# Shaping a nanobody against ribosomal protein bS18

The starting design is a nanobody modelled against small ribosomal subunit protein bS18 from the Microgenomates group, meeting it with all three CDR loops and one framework face.

Target: MEEVKTRSKKFCHFCKTRTEPRYFDMQSLRRHLSDRGRIVPKMRTGTCAKHQRIVGREIKRARHLAILPFTIRI

Starting nanobody: QVKLQESGGGLVQPGGSLRLSCASSVPISSFLYMGWYRQAPGKQRELVAGITSGGNTKYADSVKGRFTISRDDAKNTVFLQMNSLTTEDTAVYYCNAFRLLSARIGFYWGQGTQVTVSS

The two are predicted to dock like this:
């Protein structure tokens, strides 16, 4: 993690906008996926713990429905 | 290079219908998911409808029963049939697509088509 914890506050996008991540809404999930399809840590996105848990659940749901791939292998 | 091109927007009266098209420069069977989003002035871009490669569909609550997403793989095109339009449906409509590449996720947007519902 390259960010310094005392530099600036990040606000949870979902809290600020009063929205939720949804498995069928790729725009809501894309920023939470790395280029290889791994779930991005909350510290990088500024997502609160509550919404990070929902992001994880919705990404897993999308993977099971074949909307998203599992992590790209080597 | 993937290009998505929307068409079919325009001016329509309340209660009217429009059909939007999103043509792809690559086979749409290569996408895991395609969808339509819209953005009204002063609002965030929101999901309208989505369709999987297997044909399963999802809709925003605000458009259920009025809008239908469909796909035609032979034409490399995804459609949005919009019925019973109201002024609240006025927005720029964007096509979106998502696919797996060998080393990364591909996520693509079209440039948008304006839909205006006005009397």
């Amino acid at each position: 993690m390259e960010e310094v914890k005392t530099r600036s506050k990040k606000f949870c996008h979902f809290c600020k906008t009063r929205t939720e991540p949804r498995y069928f809404d790729m725009q809501s999930l894309r920023r939470h996926l790395s280029d290889r399809g791994r779930i991005v840590p909350k510290m990088r996105t500024g997502t609160c713990a509550k919404h990070q848990r929902i992001v994880g659940r919705e990404i897993k749901r999308a993977r099971h429905l074949a909307i998203l791939p599992f992590t790209i292998r080597i | 290079q993937v290009k998505l091109q929307e068409s079919g927007g325009g001016l329509v009266q309340p209660g009217g219908s429009l059909r939007l098209s999103c043509a792809s420069s690559v086979p749409i069977s290569s996408f895991l998911y395609m969808g339509w989003y819209r953005q009204a002035p002063g609002k965030q871009r929101e999901l309208v409808a989505g369709i999987t490669s297997g044909g399963n569909t999802k809709y925003a609550d605000s458009v259920k029963g009025r809008f239908t997403i469909s796909r035609d793989d032979a034409k490399n095109t995804v459609f949005l049939q919009m019925n019973s339009l109201t002024t609240e449906d006025t927005a720029v409509y964007y096509c979106n697509a998502f696919r797996l590449l060998s080393a990364r996720i591909g996520f693509y947007w079209g440039q948008g088509t304006q839909v205006t519902v006005s009397s």

Numbering is sequential along each chain. The nanobody's Y33, L47 and K58 surround target F24, while framework Y37 hydrogen-bonds to target D25. In CDR3, F98, L100 and F107 cover the target's L68, P69 and M26, respectively. All structures and changes in binding here are computed, not measured.

## CDR1 and its neighboring loops

How does a design with the nanobody replacements L32->K and N56->R look for binding?

Result: Promising, as predicted binding improves. K32 in CDR1 settles against target I67, which leucine only grazed, and R56 in CDR2 just reaches target L65. Either could be responsible, and both carry forward.

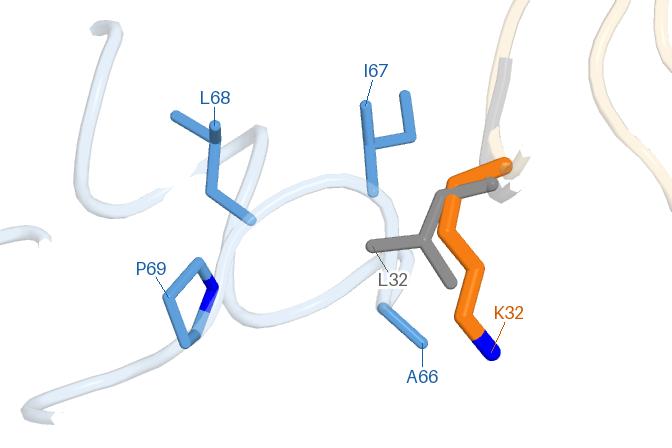
L32->K beside target A66, I67, L68 and P69, with the old side chain gray, the new one orange and the target's residues blue. Only one of the repeated predictions is pictured each time, with dashes for its possible hydrogen bonds; the description keeps to bonds found in a majority of the models.

Assume Y33->N, A103->G and F107->H are introduced. Is binding predicted to drop?

Result: Yes, sharply. The nanobody can no longer be placed reliably. Y33 lay against target F24 and M26, and F107 against M26 and R30, so losing hydrophobic cover is a plausible cause.

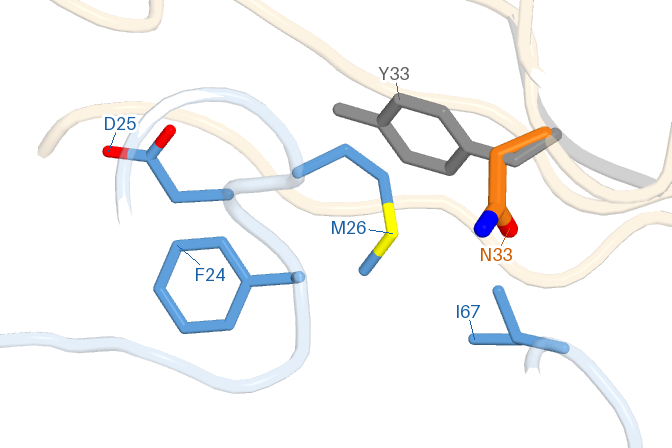
Y33->N laid onto the earlier design's pose, near target F24, D25, M26 and I67.

Should a design with K32->N, Y33->G and A103->G bind worse than the best design so far?

Result: Yes, it is predicted to bind far worse, and again its placement is uncertain. Removing Y33's ring from target F24 and M26 may be the problem, though this design and the previous one also share A103->G.

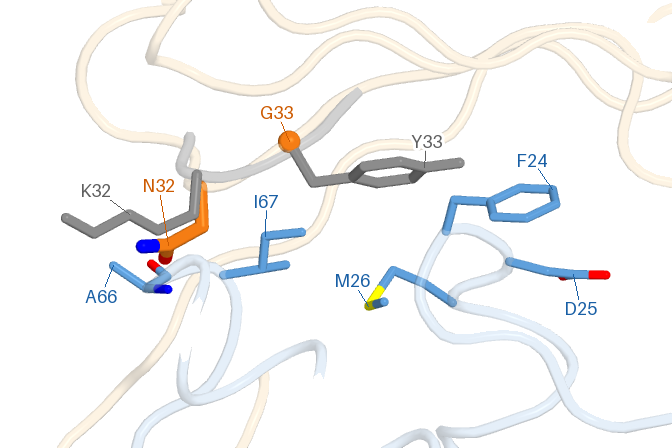
Y33->G and K32->N laid onto the earlier design's pose, near target F24, M26, A66 and I67.

How do Y33->I, K58->E and I105->F look for binding?

Result: Encouraging; modelled binding improves, and all three are kept. I33 nestles against target Y23 and I67, suggesting that a nonpolar side chain can serve without a ring. E58 trades a hydrogen bond to target Y23 for a salt bridge with R22. In CDR3, F105 loses a backbone hydrogen bond to target D35 but extends from L33 to G37 and L68. The binder's K32 also gains a hydrogen bond to target A66's backbone.

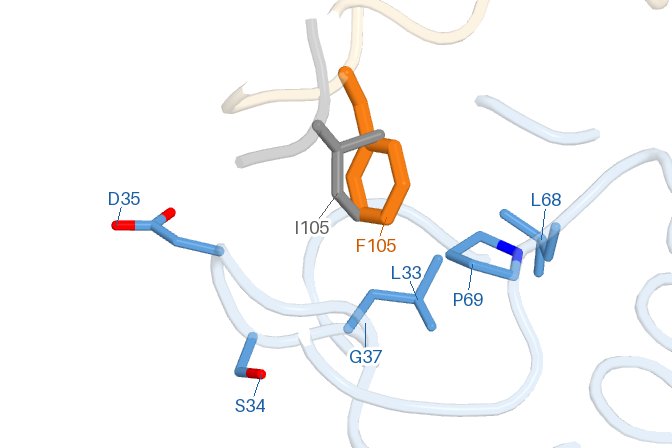
I105->F among target L33, D35, G37 and L68.

Suppose K32->I and N96->T are made. Is binding expected to fall?

Result: Yes, by a lot. I32 still meets target I67, but its hydrocarbon side chain cannot hydrogen-bond to A66. T96 gives up a faint contact with target Q27, and the salt bridge to target R22 shifts from binder E58 to D61. The lost A66 bond may contribute.

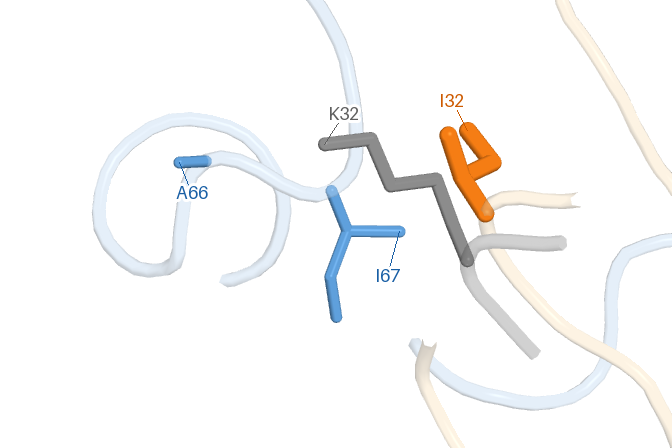
K32->I next to target A66 and I67.

## CDR2, CDR3 and the target's hydrophobic surface

In deciding what to keep, should we expect T52->F, R56->P and F98->L to weaken binding?

Result: Yes, the prediction is far worse. F52 reaches target Y23 and I67 as well as F24, but P56 lets go of F24. L98 only skims target M26 and L68, where phenylalanine sat firmly, so these losses may outweigh the added contact.

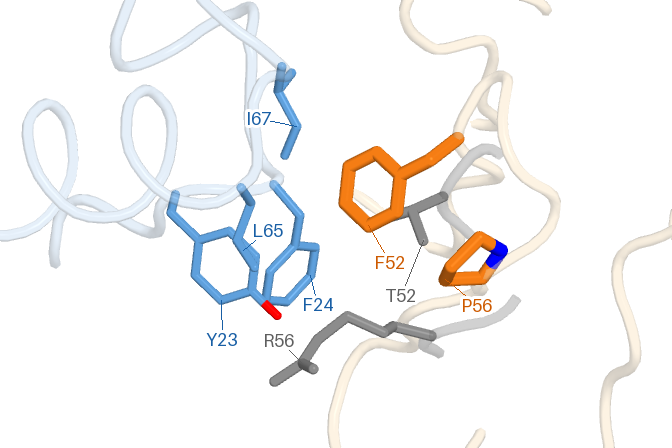
T52->F and R56->P with target Y23, F24, L65 and I67.

How does the combination of Y59->W, S102->A and F107->S look?

Result: Poor; predicted binding deteriorates. W59's backbone gains a hydrogen bond to target R22, and A102 loses a glancing contact with R73. The likelier cost is at S107, whose small polar side chain leaves target M26 and R30 without the ring that covered them.

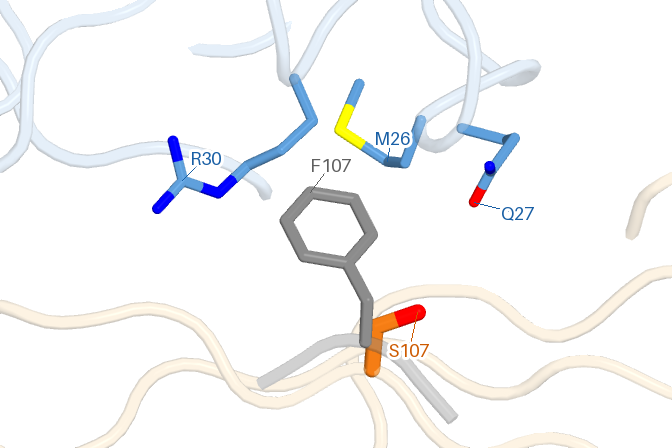
F107->S near target M26, Q27 and R30.

Assume L100->I, A103->G and F105->N go in. Is binding predicted to drop?

Result: Yes, a drop is predicted. I100 keeps target P69 and adds L68, while G103 stays peripheral. N105 hydrogen-bonds to target S34's backbone but abandons L33, G37 and L68, probably a poor trade on a largely nonpolar patch. The bond from binder K32 to target A66 also disappears.

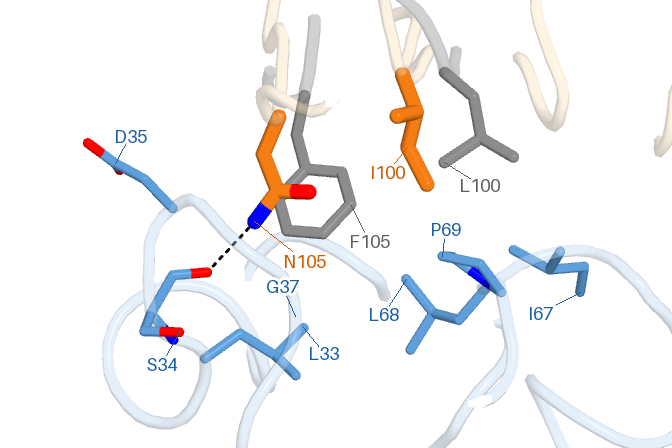
F105->N and L100->I among target L33, S34, G37, L68 and P69.

Should K32->I with F98->Y bind worse than the best design so far?

Result: Yes, it is modelled to bind worse. Y98 adds a hydrogen bond to target I67's backbone but loses its hold on L68. I32 again lacks the bond to target A66, which the new bond may not make up for.

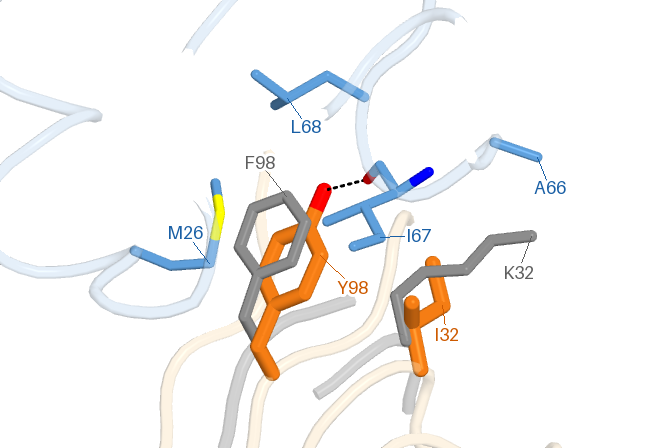
F98->Y and K32->I beside target M26, A66, I67 and L68.

## CDR2 around target R22 and F24

How does E58->Y look on its own?

Result: Promising, with better predicted binding, so Y58 stays. Tyrosine forfeits the salt bridge but still lies against target R22 and F24, and binder F107 picks up target Q27. A broad ring probably suits arginine's flat end and the neighboring phenylalanine better than glutamate does.

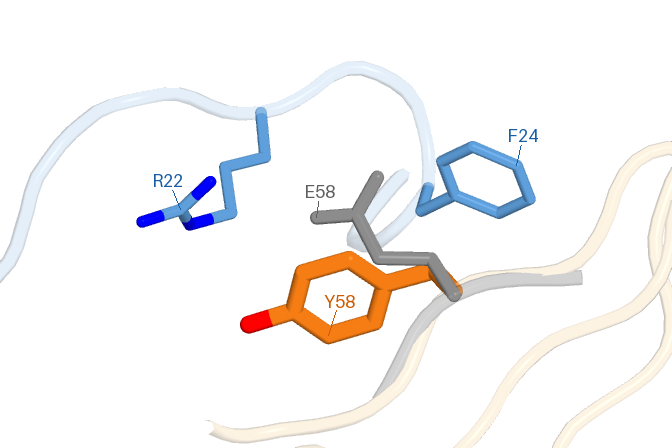
E58->Y beside target R22 and F24.

Suppose I51->L, T52->G and Y58->L are introduced. Is binding expected to decline?

Result: Yes, steeply. L51 remains marginal, G52 loses threonine's snug fit against target F24, and L58 meets R22 and F24 without a ring. Thinner cover around target F24 is a reasonable explanation.

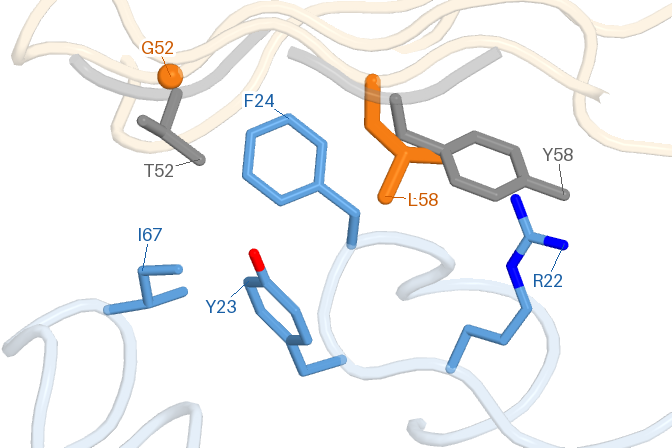
Y58->L and T52->G with target R22, Y23, F24 and I67.

Would a design with Y58->W and F98->Y fall behind the best design so far?

Result: No, predicted binding is about the same, and neither replacement is adopted. W58 keeps target R22 and F24, consistent with an aromatic preference. Y98 again exchanges contact with target L68 for a bond to I67's backbone. The effects could be small or could cancel.

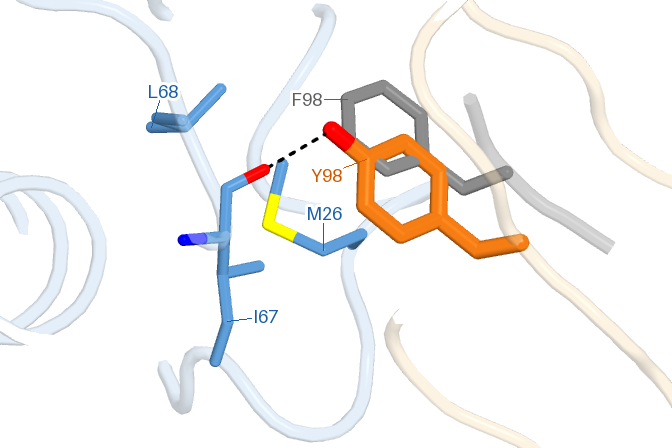
F98->Y near target M26, I67 and L68.

How do Y59->F and G106->Q look for binding?

Result: Very promising; computed binding improves greatly, and both carry forward. Neither position holds a steady contact before or after, so direct interactions do not explain it. CDR3 may settle differently: L100 and F105 gain target I72, and F105 gains R30, while F98 releases target I67 and L68.

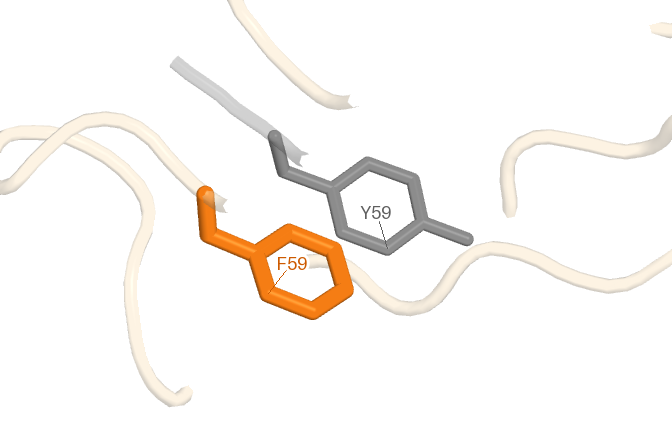
Y59->F, with no target residue close enough to be drawn.

## CDR3 around target M26 and L68

Assume Y58->V, F98->W and F105->Q are introduced. Is binding predicted to drop?

Result: Yes, heavily. W98 reaches target I67 and L68, but V58 loses R22. Q105 hydrogen-bonds to target R30's backbone while giving up L33, L68 and I72. Losing the rings at binder positions 58 and 105 probably outweighs any gain.

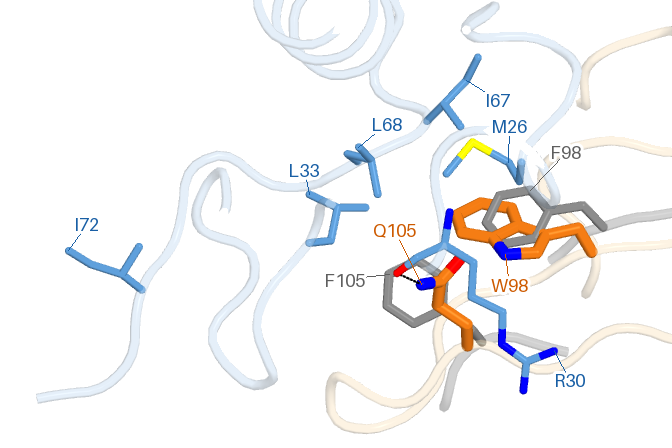
F105->Q and F98->W among target M26, R30, L33, I67, L68 and I72.

Should R56->K, F98->Y and A103->P leave binding weaker than in the best design so far?

Result: Yes, weaker binding is predicted. K56 keeps target L65, Y98 bonds to I67's backbone, and P103 only brushes the target's tail. Framework Q44 loses a hydrogen bond to target T17, but the contacts offer no clear cause.

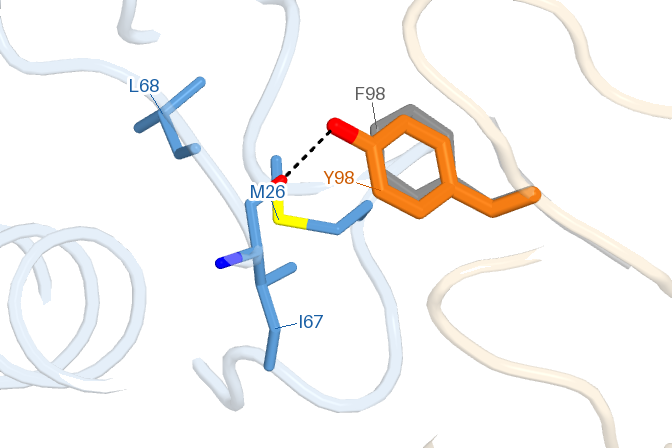
F98->Y alongside target M26, I67 and L68.

## CDR1 at target A66 and I67

How does K32->I paired with T57->W look?

Result: Very poor; predicted binding deteriorates badly. I32 once more loses the bond to target A66, and W57 finds no lasting partner. The binder's I33 and T52 also slip off target Y23 and F24, respectively.

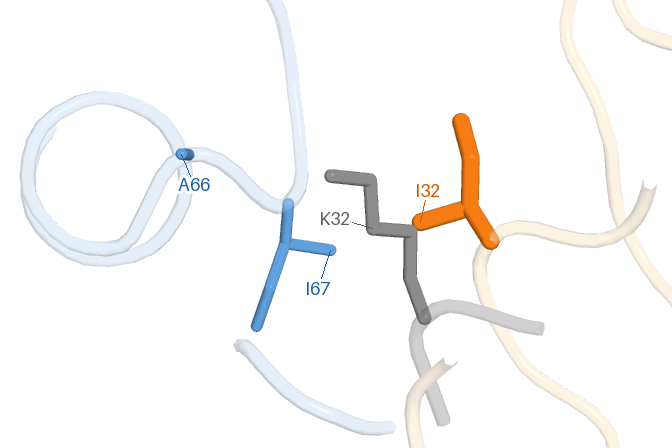
K32->I near target A66 and I67.

Suppose K32->V and N96->L are made. Is binding expected to fall?

Result: Yes, by a wide margin. L96 sits closer to target Q27, but V32 keeps I67 without bonding to A66, and F105 loses target L68. This again suggests a role for lysine's amino group, although position 32 never changes alone.

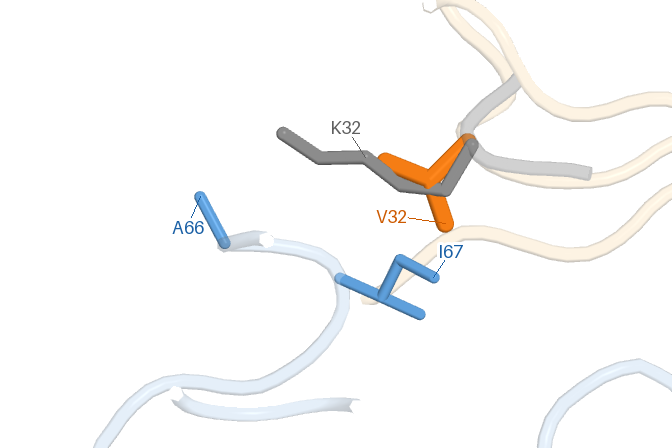
K32->V beside target A66 and I67.

## The whole interface

The best design overall carries L32->K, Y33->I, N56->R, K58->Y, Y59->F, I105->F and G106->Q. It is predicted to bind far better than the start, with a confidently modelled interface.

Final nanobody: QVKLQESGGGLVQPGGSLRLSCASSVPISSFKIMGWYRQAPGKQRELVAGITSGGRTYFADSVKGRFTISRDDAKNTVFLQMNSLTTEDTAVYYCNAFRLLSARFQFYWGQGTQVTVSS

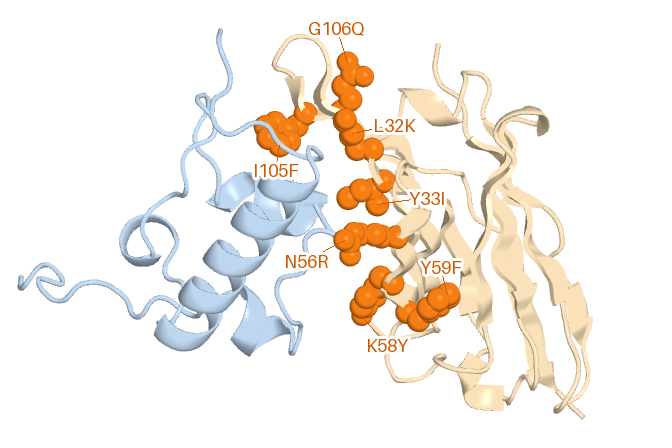
The final complex, with the target pale blue, the binder pale orange and side chains that differ from the start as orange spheres.

The predictions favor hydrophobic cover held by a few hydrogen bonds. Around target F24, that means a nonpolar residue at binder position 33, retained L47 and T52, and an aromatic ring at 58, the only position tested alone. In CDR3, they favor phenylalanines at 98 and 107 over target M26, and at 105 against target R30, L33, L68 and I72. The binder's K32 and Y37 supply hydrogen bonds to target A66 and D25, and the F59 and Q106 pair appears to help indirectly.

With the caution that these replacements came in groups, the predictions argue against isoleucine or valine at binder position 32, glycine or asparagine at 33, aliphatic residues at 58, and polar substitutes for the rings at 105 and 107.